# A nanobody against an Arcobacteraceae heme NO-binding domain

The surface covered by the binder consisted of largely hydrophobic helical faces, bordered by the N-terminus and several loops with polar and charged side chains. It belonged to a heme NO-binding domain-containing protein from Arcobacteraceae, and the binder was a 126-residue nanobody. All structures and binding effects described here were predicted by computation, not measured.

Target sequence: MRGVIFTEMIEFVEEALGYEVADKMIEKAHLDNGGAFSQGGNYPFDQMVKMLTALSEITGKPPHELLFIFGEHLFSILVKLYGKDIKNAGSALDFIDSVEEYVHVEVKKLYPDADLPKFTTEEKDENHLVLVYESNKKLESFAKGLITACGKFFNEPLNVNDEIINETPHQVRFTITRV

Starting nanobody: QVQLQESGGGLVQAGGSLRLSCAASGNIRFIFEMGWYRQAPGKERELVASIFADGYTDYADSVKGRFTISRDNAKNTVYLQMNSLKPEDTAVYYCAAESFLLAIIFFPTDDDIYYWGQGTQVTVSS

Modelled complex:
């Protein structure tokens, strides 16, 4: 996992919950580097799990709720950096579908045989998008946060339902509807 | 598909300068990091310099003060200005790029997910 994801999480906790909570999270997580992430570094995914577990214990919020909130936050960073390119998609559902096409083309070419997160469109129309998310990392609440924030950015409120449709491999169906 | 086109390598005397260029083309949406790695004979590939979409830069200690990375976002091109070149800078220099979309949405991984150029040879004679 890229260091920028870790530094953004730490900064988000500092801004939303204060420096004392962020310091407690880092202390409680027992991170290999003591929280000294660089944006350009690569770090094991289990270090993110340690931070989320620590934050969950400190705040009393379940990890899936924290992942949802963090997904919303990271979409806001994506908007800050690339908001113009995102808006060029024309709608929230069109942007989300274009992400599937990008992943399908680019990721499959780079890693044709890999057990990577997969993102497949089952249905699409003007008001409705059905996606299947497949990943062993179980990041569906994070993905739901990103999708929800995307709808807010376009001023197109989205109803997002998630349903686990398979356990091995872990597959989640997102039913995304314009309200 | 993302493609990286490198240029500007060659042979130079110690103390000289070179400027490397790397242009990204294809499906280049959300490229947040571009940079340069190098590999000398018998050594592992190492980071030289990288630049992020927000302008943050990272340099290897061995090149700080001598090399400068810059980015032209309109052209999706990065440049490496290499000054005060030393024989130990001799290597194949590779352009690399990473998508923020892959980094945050679909593919938090422990593995490197870079688009790579073909490499350009830099040779510094003493």
């Amino acid at each position: 996992m890229r260091g920028v994801i870790f530094t953004e999480m730490i900064e988000f906790v500092e801004e939303a919950l204060g420096y004392e909570v962020a310091d407690k999270m880092i202390e409680k997580a027992h991170l290999d580097n003591g929280g000294a992430f660089s944006q350009g570094g690569n770090y094991p995914f289990d270090q993110m799990v340690k931070m989320l577990t620590a934050l969950s214990e400190i705040t009393g919020k379940p990890p899936h709720e924290l992942l949802f909130i963090f997904g919303e936050h990271l979409f806001s960073i994506l908007v800050k950096l690339y908001g113009k390119d995102i808006k060029n998609a024309g709608s929230a559902l069109d942007f989300i579908d274009s992400v599937e096409e990008y992943v399908h083309v680019e990721v499959k070419k780079l890693y044709p045989d890999a057990d990577l997160p997969k993102f497949t469109t089952e249905e699409k129309d003007e008001n409705h998008l059905v996606l299947v998310y497949e990943s062993n990392k179980k990041l569906e609440s994070f993905a739901k946060g990103l999708i929800t924030a995307c709808g807010k950015f376009f001023n197109e409120p989205l109803n997002v339902n998630d349903e686990i449709i398979n356990e091995t491999p872990h597959q989640v169906r997102f039913t995304i509807t314009r309200v | 598909q993302v493609q990286l086109q490198e240029s500007g390598g060659g042979l130079v005397q110690a103390g000289g300068s070179l400027r490397l260029s790397c242009a990204a083309s294809g499906n280049i949406r959300f490229i947040f990091e571009m940079g340069w790695y190098r590999q000398a004979p018998g050594k592992e590939r190492e980071l030289v310099a990288s630049i992020f979409a927000d302008g943050y830069t990272d340099y290897a200690d061995s090149v700080k003060g001598r090399f400068t990375i810059s980015r032209d976002n309109a052209k999706n091109t990065v440049y490496l200005q290499m000054n005060s070149l030393k024989p130990e800078d001799t290597a194949v220099y590779y352009c690399a790029a990473e998508s923020f979309l892959l980094a945050i949405i679909f593919f938090p991984t422990d593995d490197d997910i870079y688009y790579w150029g073909q490499g350009t040879q830099v040779t510094v004679s003493s």

Residues are numbered sequentially along each chain, not by an antibody scheme. In the starting model, the binder's CDR1 lay against target Y82 and its neighbors, CDR2 covered target Q39 and G40, and CDR3 extended a run of hydrophobic residues along the helices. Each round applied one or more replacements to the best design so far, called the incumbent.

## CDR3 and the target's N-terminus

In round 1, F107->N was predicted to render the binder less potent than the incumbent. The phenylalanine had packed against target P117, and the variant yielded no reliable bound structure. A small polar amide is probably a poor substitute for a ring in these largely nonpolar surroundings.

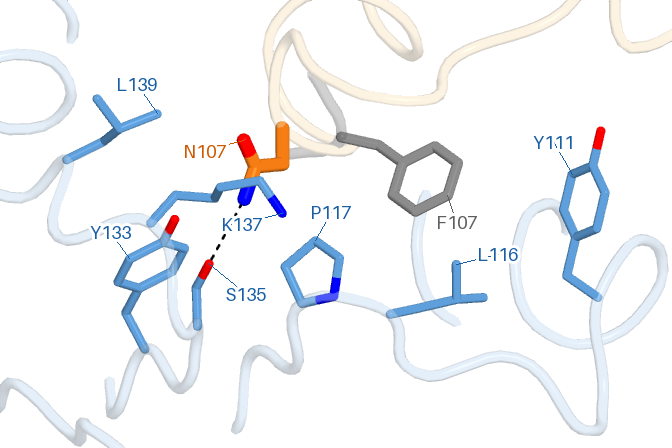
F107->N, with the old side chain in gray, the new one in orange and target residues, including L116, P117 and L139, in blue. These views use one predicted model apiece and draw its polar contacts as dashes; the description keeps to bonds found in a majority of the models.

In round 2, the computed affinity of the E98->R variant came out behind the incumbent's. Binder E98 had lain against target R2 and formed a salt bridge with it. No dependable pose emerged for the variant, but an arginine would be expected to turn that attraction into repulsion.

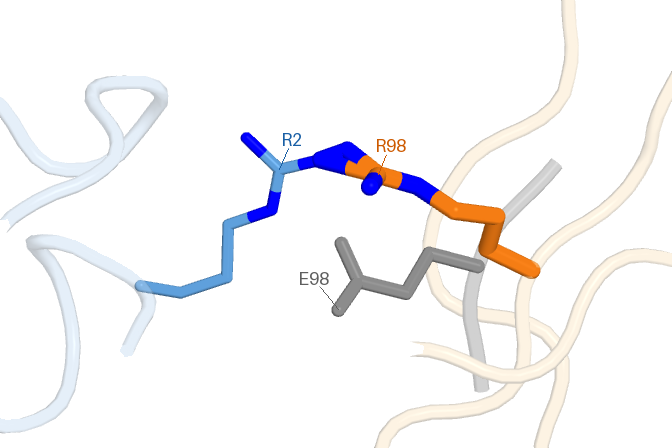
E98->R beside target R2.

Round 3 combined F106->A, D110->P and Y114->I, which were expected to hold the target more weakly. Binder F106 had contacted target V99 and V103, D110 had hydrogen-bonded to the backbone of target F45, and Y114 had both packed against and hydrogen-bonded to target R2. The replacements removed two rings and a carboxylate together, and with the complex unresolved, none could be singled out.

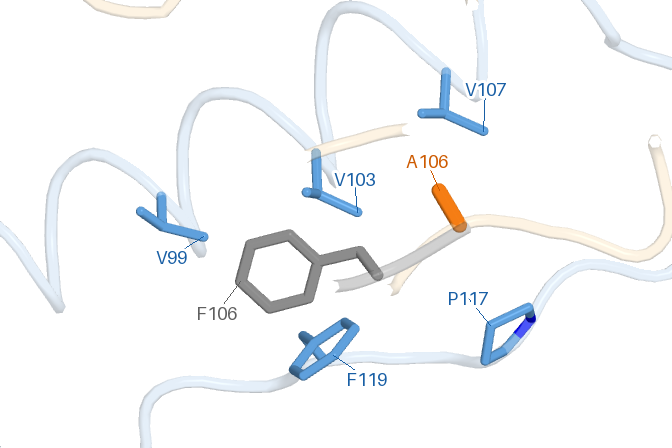
F106->A with target V99, V103, V107, P117 and F119.

The round 4 variant, carrying F52->Y, D54->S and F106->I, was modelled to bind worse than the incumbent, and its placement was uncertain. In CDR2, F52 had covered target Q39 and G40, while D54 only grazed target Q39 and L81. Isoleucine at binder position 106 may have filled the space beside target V99 and V103 less well than a ring, although the CDR2 replacements could equally have been responsible.

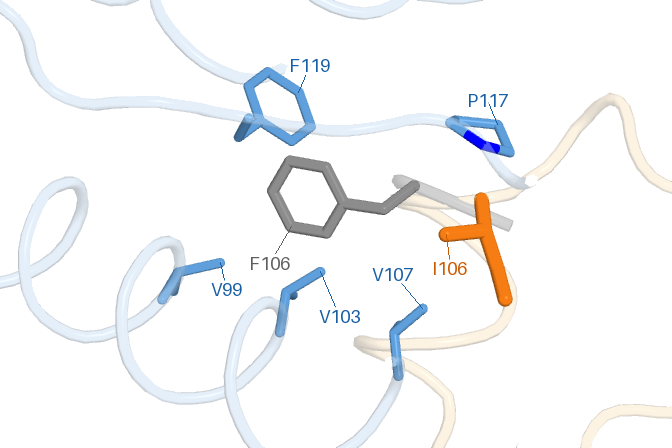
F106->I with target V99, V103, V107, P117 and F119.

## The loop around target Y111

In round 5, I113->L was predicted to make the binder more potent, and the variant became the incumbent. Both side chains packed against target Y111. Elsewhere, binder R29 gained contact with target Y102, and binder P108 with target F45. Leucine branches farther from the backbone than isoleucine and may have let CDR3 settle more comfortably.

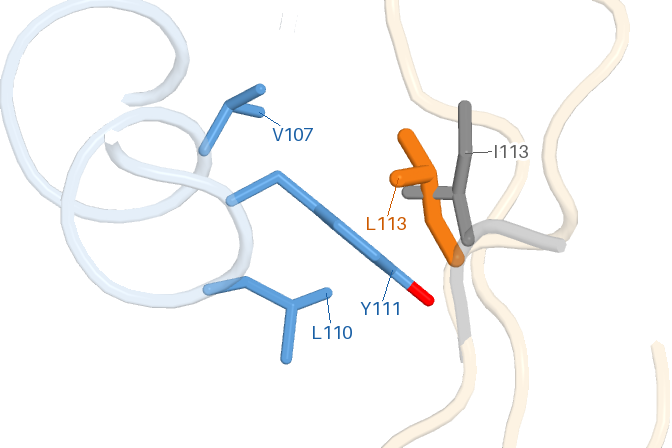
I113->L with target V107, L110 and Y111.

Round 6 introduced F107->E, D110->W and the reversion L113->I, and predicted affinity fell far behind the incumbent's. Binder F107 had rested on target L139, D110 had bonded to the target F45 backbone, and L113 had contacted target Y111. The variant could not be placed with confidence. A charge among nonpolar residues, a bulky replacement for a hydrogen-bonding group and the loss of the favored leucine could all have contributed.

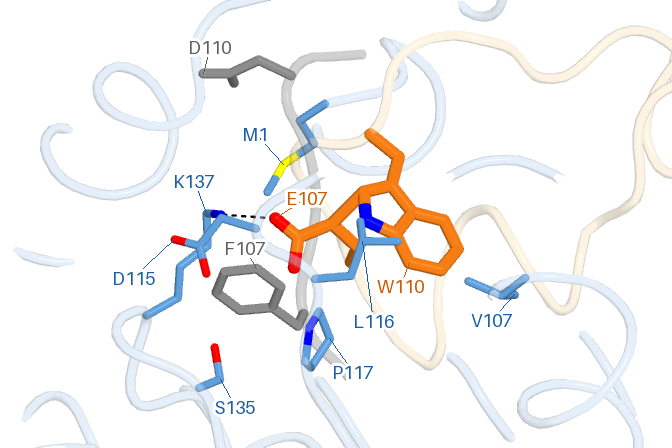
F107->E and D110->W with target residues including M1, L116, P117 and K137.

With Y114->F in round 7, the target was expected to be held more tightly, and the replacement was retained. The tyrosine's hydrogen bond to target R2 gave way to packing of the phenyl ring against that arginine. A backbone hydrogen bond to target Y111 appeared at binder position 114 as one disappeared at D112. Binder F30, I105 and L113 also gained contacts with target D85, V99 and L116, respectively. The hydroxyl thus appeared dispensable.

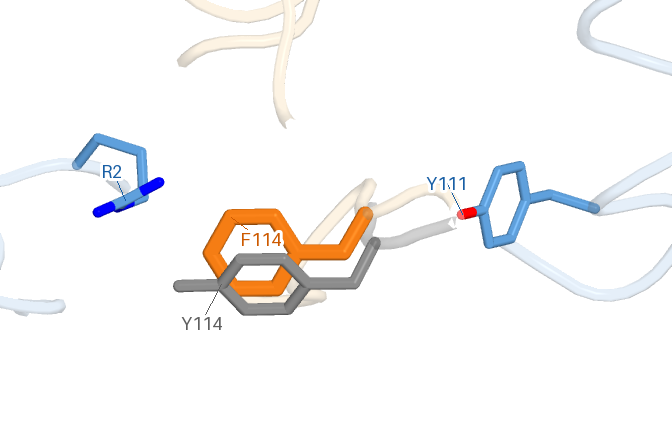
Y114->F with target R2 and Y111.

Next to the incumbent, the L113->D variant of round 8 was computed to bind far worse. The leucine had packed against target Y111 and L116, and no trustworthy pose remained without it. Aspartate offers little nonpolar surface and is costly to strip of water, which probably made it unsuitable here.

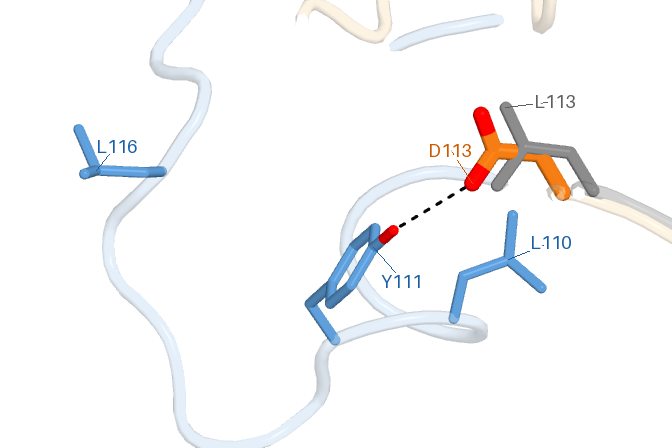
L113->D with target L110, Y111 and L116.

## The hydrophobic pocket and adjoining helices

In round 9, F107->D was predicted to lower potency. In the incumbent's model, the ring occupied a pocket formed by target M1, I5, F45, L139 and F142. Aspartate kept contact with F45 and formed a salt bridge with target K137, but relinquished the rest of the pocket. Binder P108 also lost contact with target F45. The new ion pair apparently did not compensate for the lost hydrophobic packing.

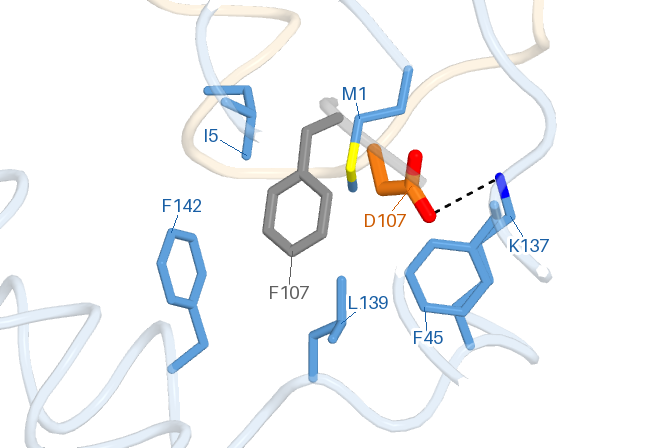
F107->D with target M1, I5, F45, K137, L139 and F142.

Round 10 combined L101->S, F107->L and Y115->I, and modelled affinity came out far behind the incumbent's. The binder shifted on the target. Its residue 101 moved from target V99 to Y102, residue 115 kept target L110 but lost its hydrogen bond to Y102, and L107 made no consistent contact. Binder F100 also lost target V4 and I77. Hydrophobicity at position 107 therefore did not guarantee pocket occupancy, although the accompanying replacements prevented a verdict on leucine itself.

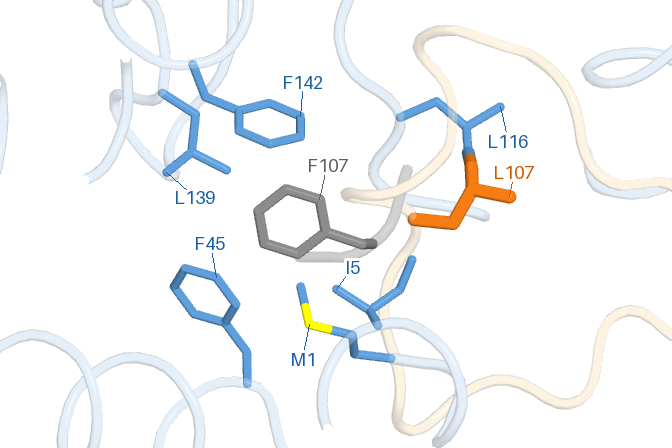
F107->L with target M1, I5, F45, L116, L139 and F142.

With A53->G, L102->I and F107->R in round 11, the predicted hold on the target was far weaker, and no credible complex was obtained. Binder A53 had only brushed target L81 and Y82, whereas binder L102 had packed against target Y102 and V107, and F107 had filled the pocket. Arginine would bring a positive charge to that nonpolar site near target K137, a plausible but unisolated cause.

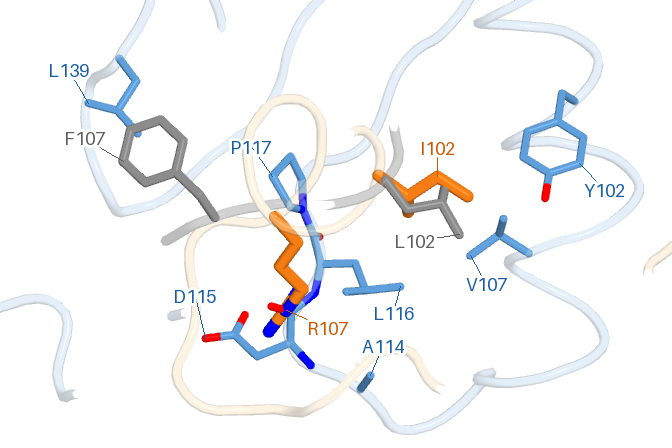
F107->R and L102->I, with the variant laid onto the earlier design's pose, near target Y102, V107, L116, P117 and L139.

The round 12 variant, with I105->T, F106->Y and Y115->L, was predicted to bind about as well as the incumbent, which stayed in place. Binder residue 105 kept target F119 and exchanged V99 for V103. Y106 preserved the phenylalanine's contacts with target V103, V107, L116 and P117. Binder L115 kept target L110, losing the hydrogen bond to target Y102 but gaining a backbone one to Y111. Largely conserved packing may explain the tie, though opposing effects could have cancelled.

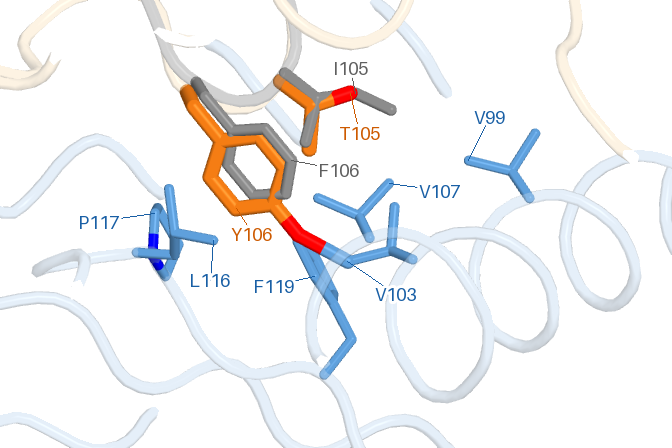
F106->Y and I105->T with target V99, V103, V107, L116, P117 and F119.

## Around target R2 and the CDR1 edge

In round 13, F114->L was computed to render the binder less potent. Leucine preserved the backbone hydrogen bond to target Y111 but no longer packed against target R2. The pose shifted, and binder R29 lost its interactions with target S98 and Y102 while reaching D85. Together with round 7, this suggested that a flat aromatic face suited the target's arginine better than a branched aliphatic group.

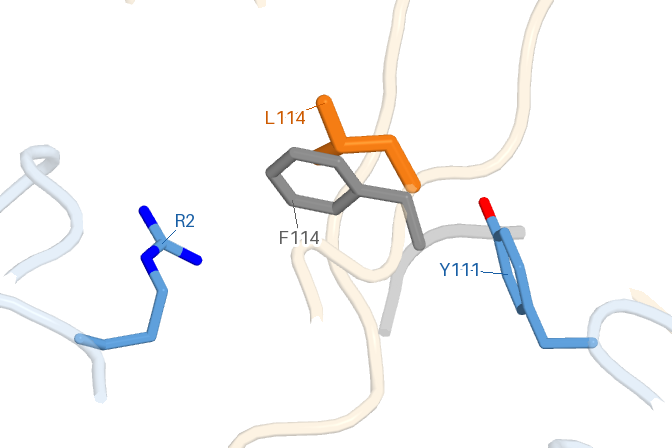
F114->L with target R2 and Y111.

Round 14 combined D58->E, A103->I and D112->P. Predicted affinity came out far ahead, and all three were carried forward. Binder D58 had lacked a stable contact, whereas the longer glutamate hydrogen-bonded to the backbone of target Q39 and G40. Binder A103 had scarcely reached target I5, whereas isoleucine packed against both I5 and R2.

At binder position 112, proline traded a hydrogen bond to target N42 for packing against N42 and R2, plus a backbone hydrogen bond to target Y111. It may also have stiffened CDR3. Binder I105 lost contact with target V99 and F119. Each replacement added contacts, but their individual contributions were not separated.

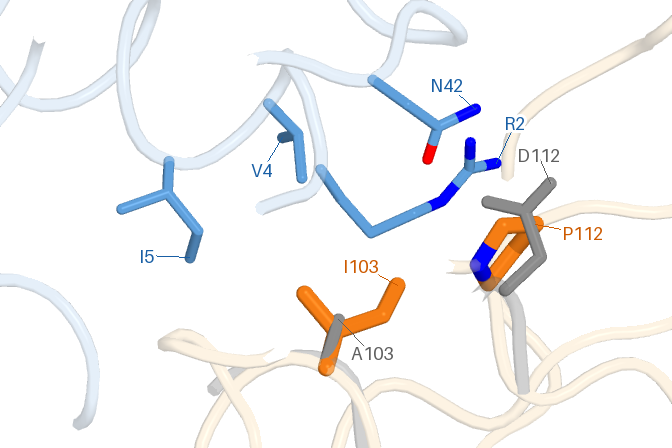
D112->P and A103->I with target R2, V4, I5 and N42.

With I31->L in round 15, the target was expected to be held about equally tightly, and the incumbent was kept. Both residues hydrogen-bonded to target Y82 through their backbone, which probably explains why the side chain mattered little. A few contacts changed elsewhere without an evident net effect.

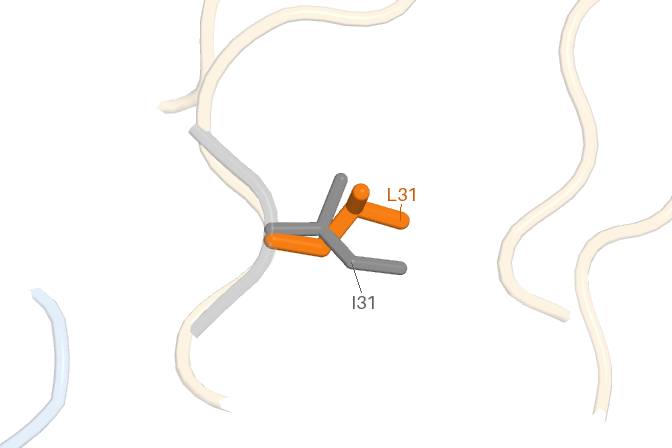
I31->L, with no target residue close enough to be drawn.

## The pocket and its rim

The round 16 variant, carrying F107->M, P108->S and T109->A, was modelled to bind better than the incumbent and replaced it. Methionine retained the ring's contacts with target M1, I5, L139 and F142, but not F70. Serine kept target F45 and K137 while losing L139, and alanine preserved the main-chain hydrogen bond with target M1. Binder I105 regained target F119. A flexible nonpolar side chain may have fitted the pocket more easily, but the contacts did not clearly explain the gain or assign it to one replacement.

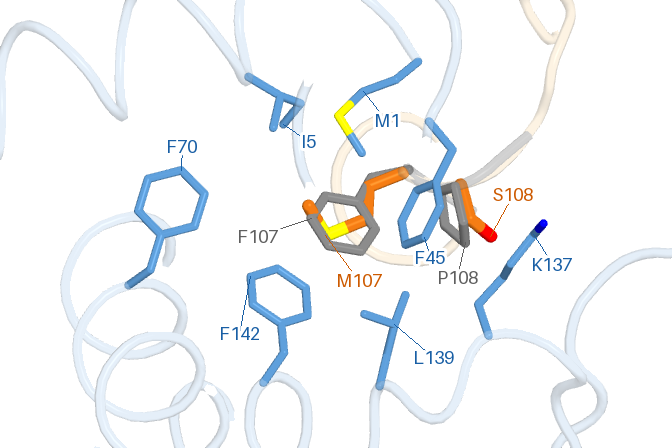
F107->M and P108->S with target M1, I5, F45, F70, K137, L139 and F142.

## Requirements of the interface

The best design overall carried D58->E, A103->I, F107->M, P108->S, T109->A, D112->P, I113->L and Y114->F. Its interface was modelled with confidence, and its predicted binding was far better than that of the starting nanobody.

Final nanobody: QVQLQESGGGLVQAGGSLRLSCAASGNIRFIFEMGWYRQAPGKERELVASIFADGYTEYADSVKGRFTISRDNAKNTVYLQMNSLKPEDTAVYYCAAESFLLIIIFMSADDPLFYWGQGTQVTVSS

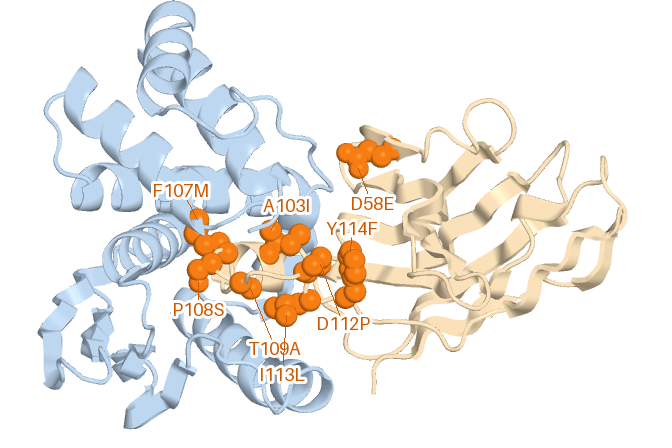
The whole final complex, with the target in pale blue, the binder in pale orange and side chains that differ from the start as orange spheres.

The predictions favored a hydrophobic CDR3, with binder residues 100 to 107 covering the target's helices. Position 107 was best served by phenylalanine or, alongside S108 and A109, methionine. Designs with an aromatic residue at binder position 106 kept their packing near target V103 and P117, and leucine at 113 suited target Y111 and L116. Around target R2, the models favored an acidic residue at binder position 98 and phenylalanine at 114. Binder E58, I103 and P112 were favored as a group, while position 31 tolerated either isoleucine or leucine.

The predictions argued against polar or charged side chains at binder position 107, even with a salt bridge available, and against aspartate at 113, arginine at 98 and leucine at 114.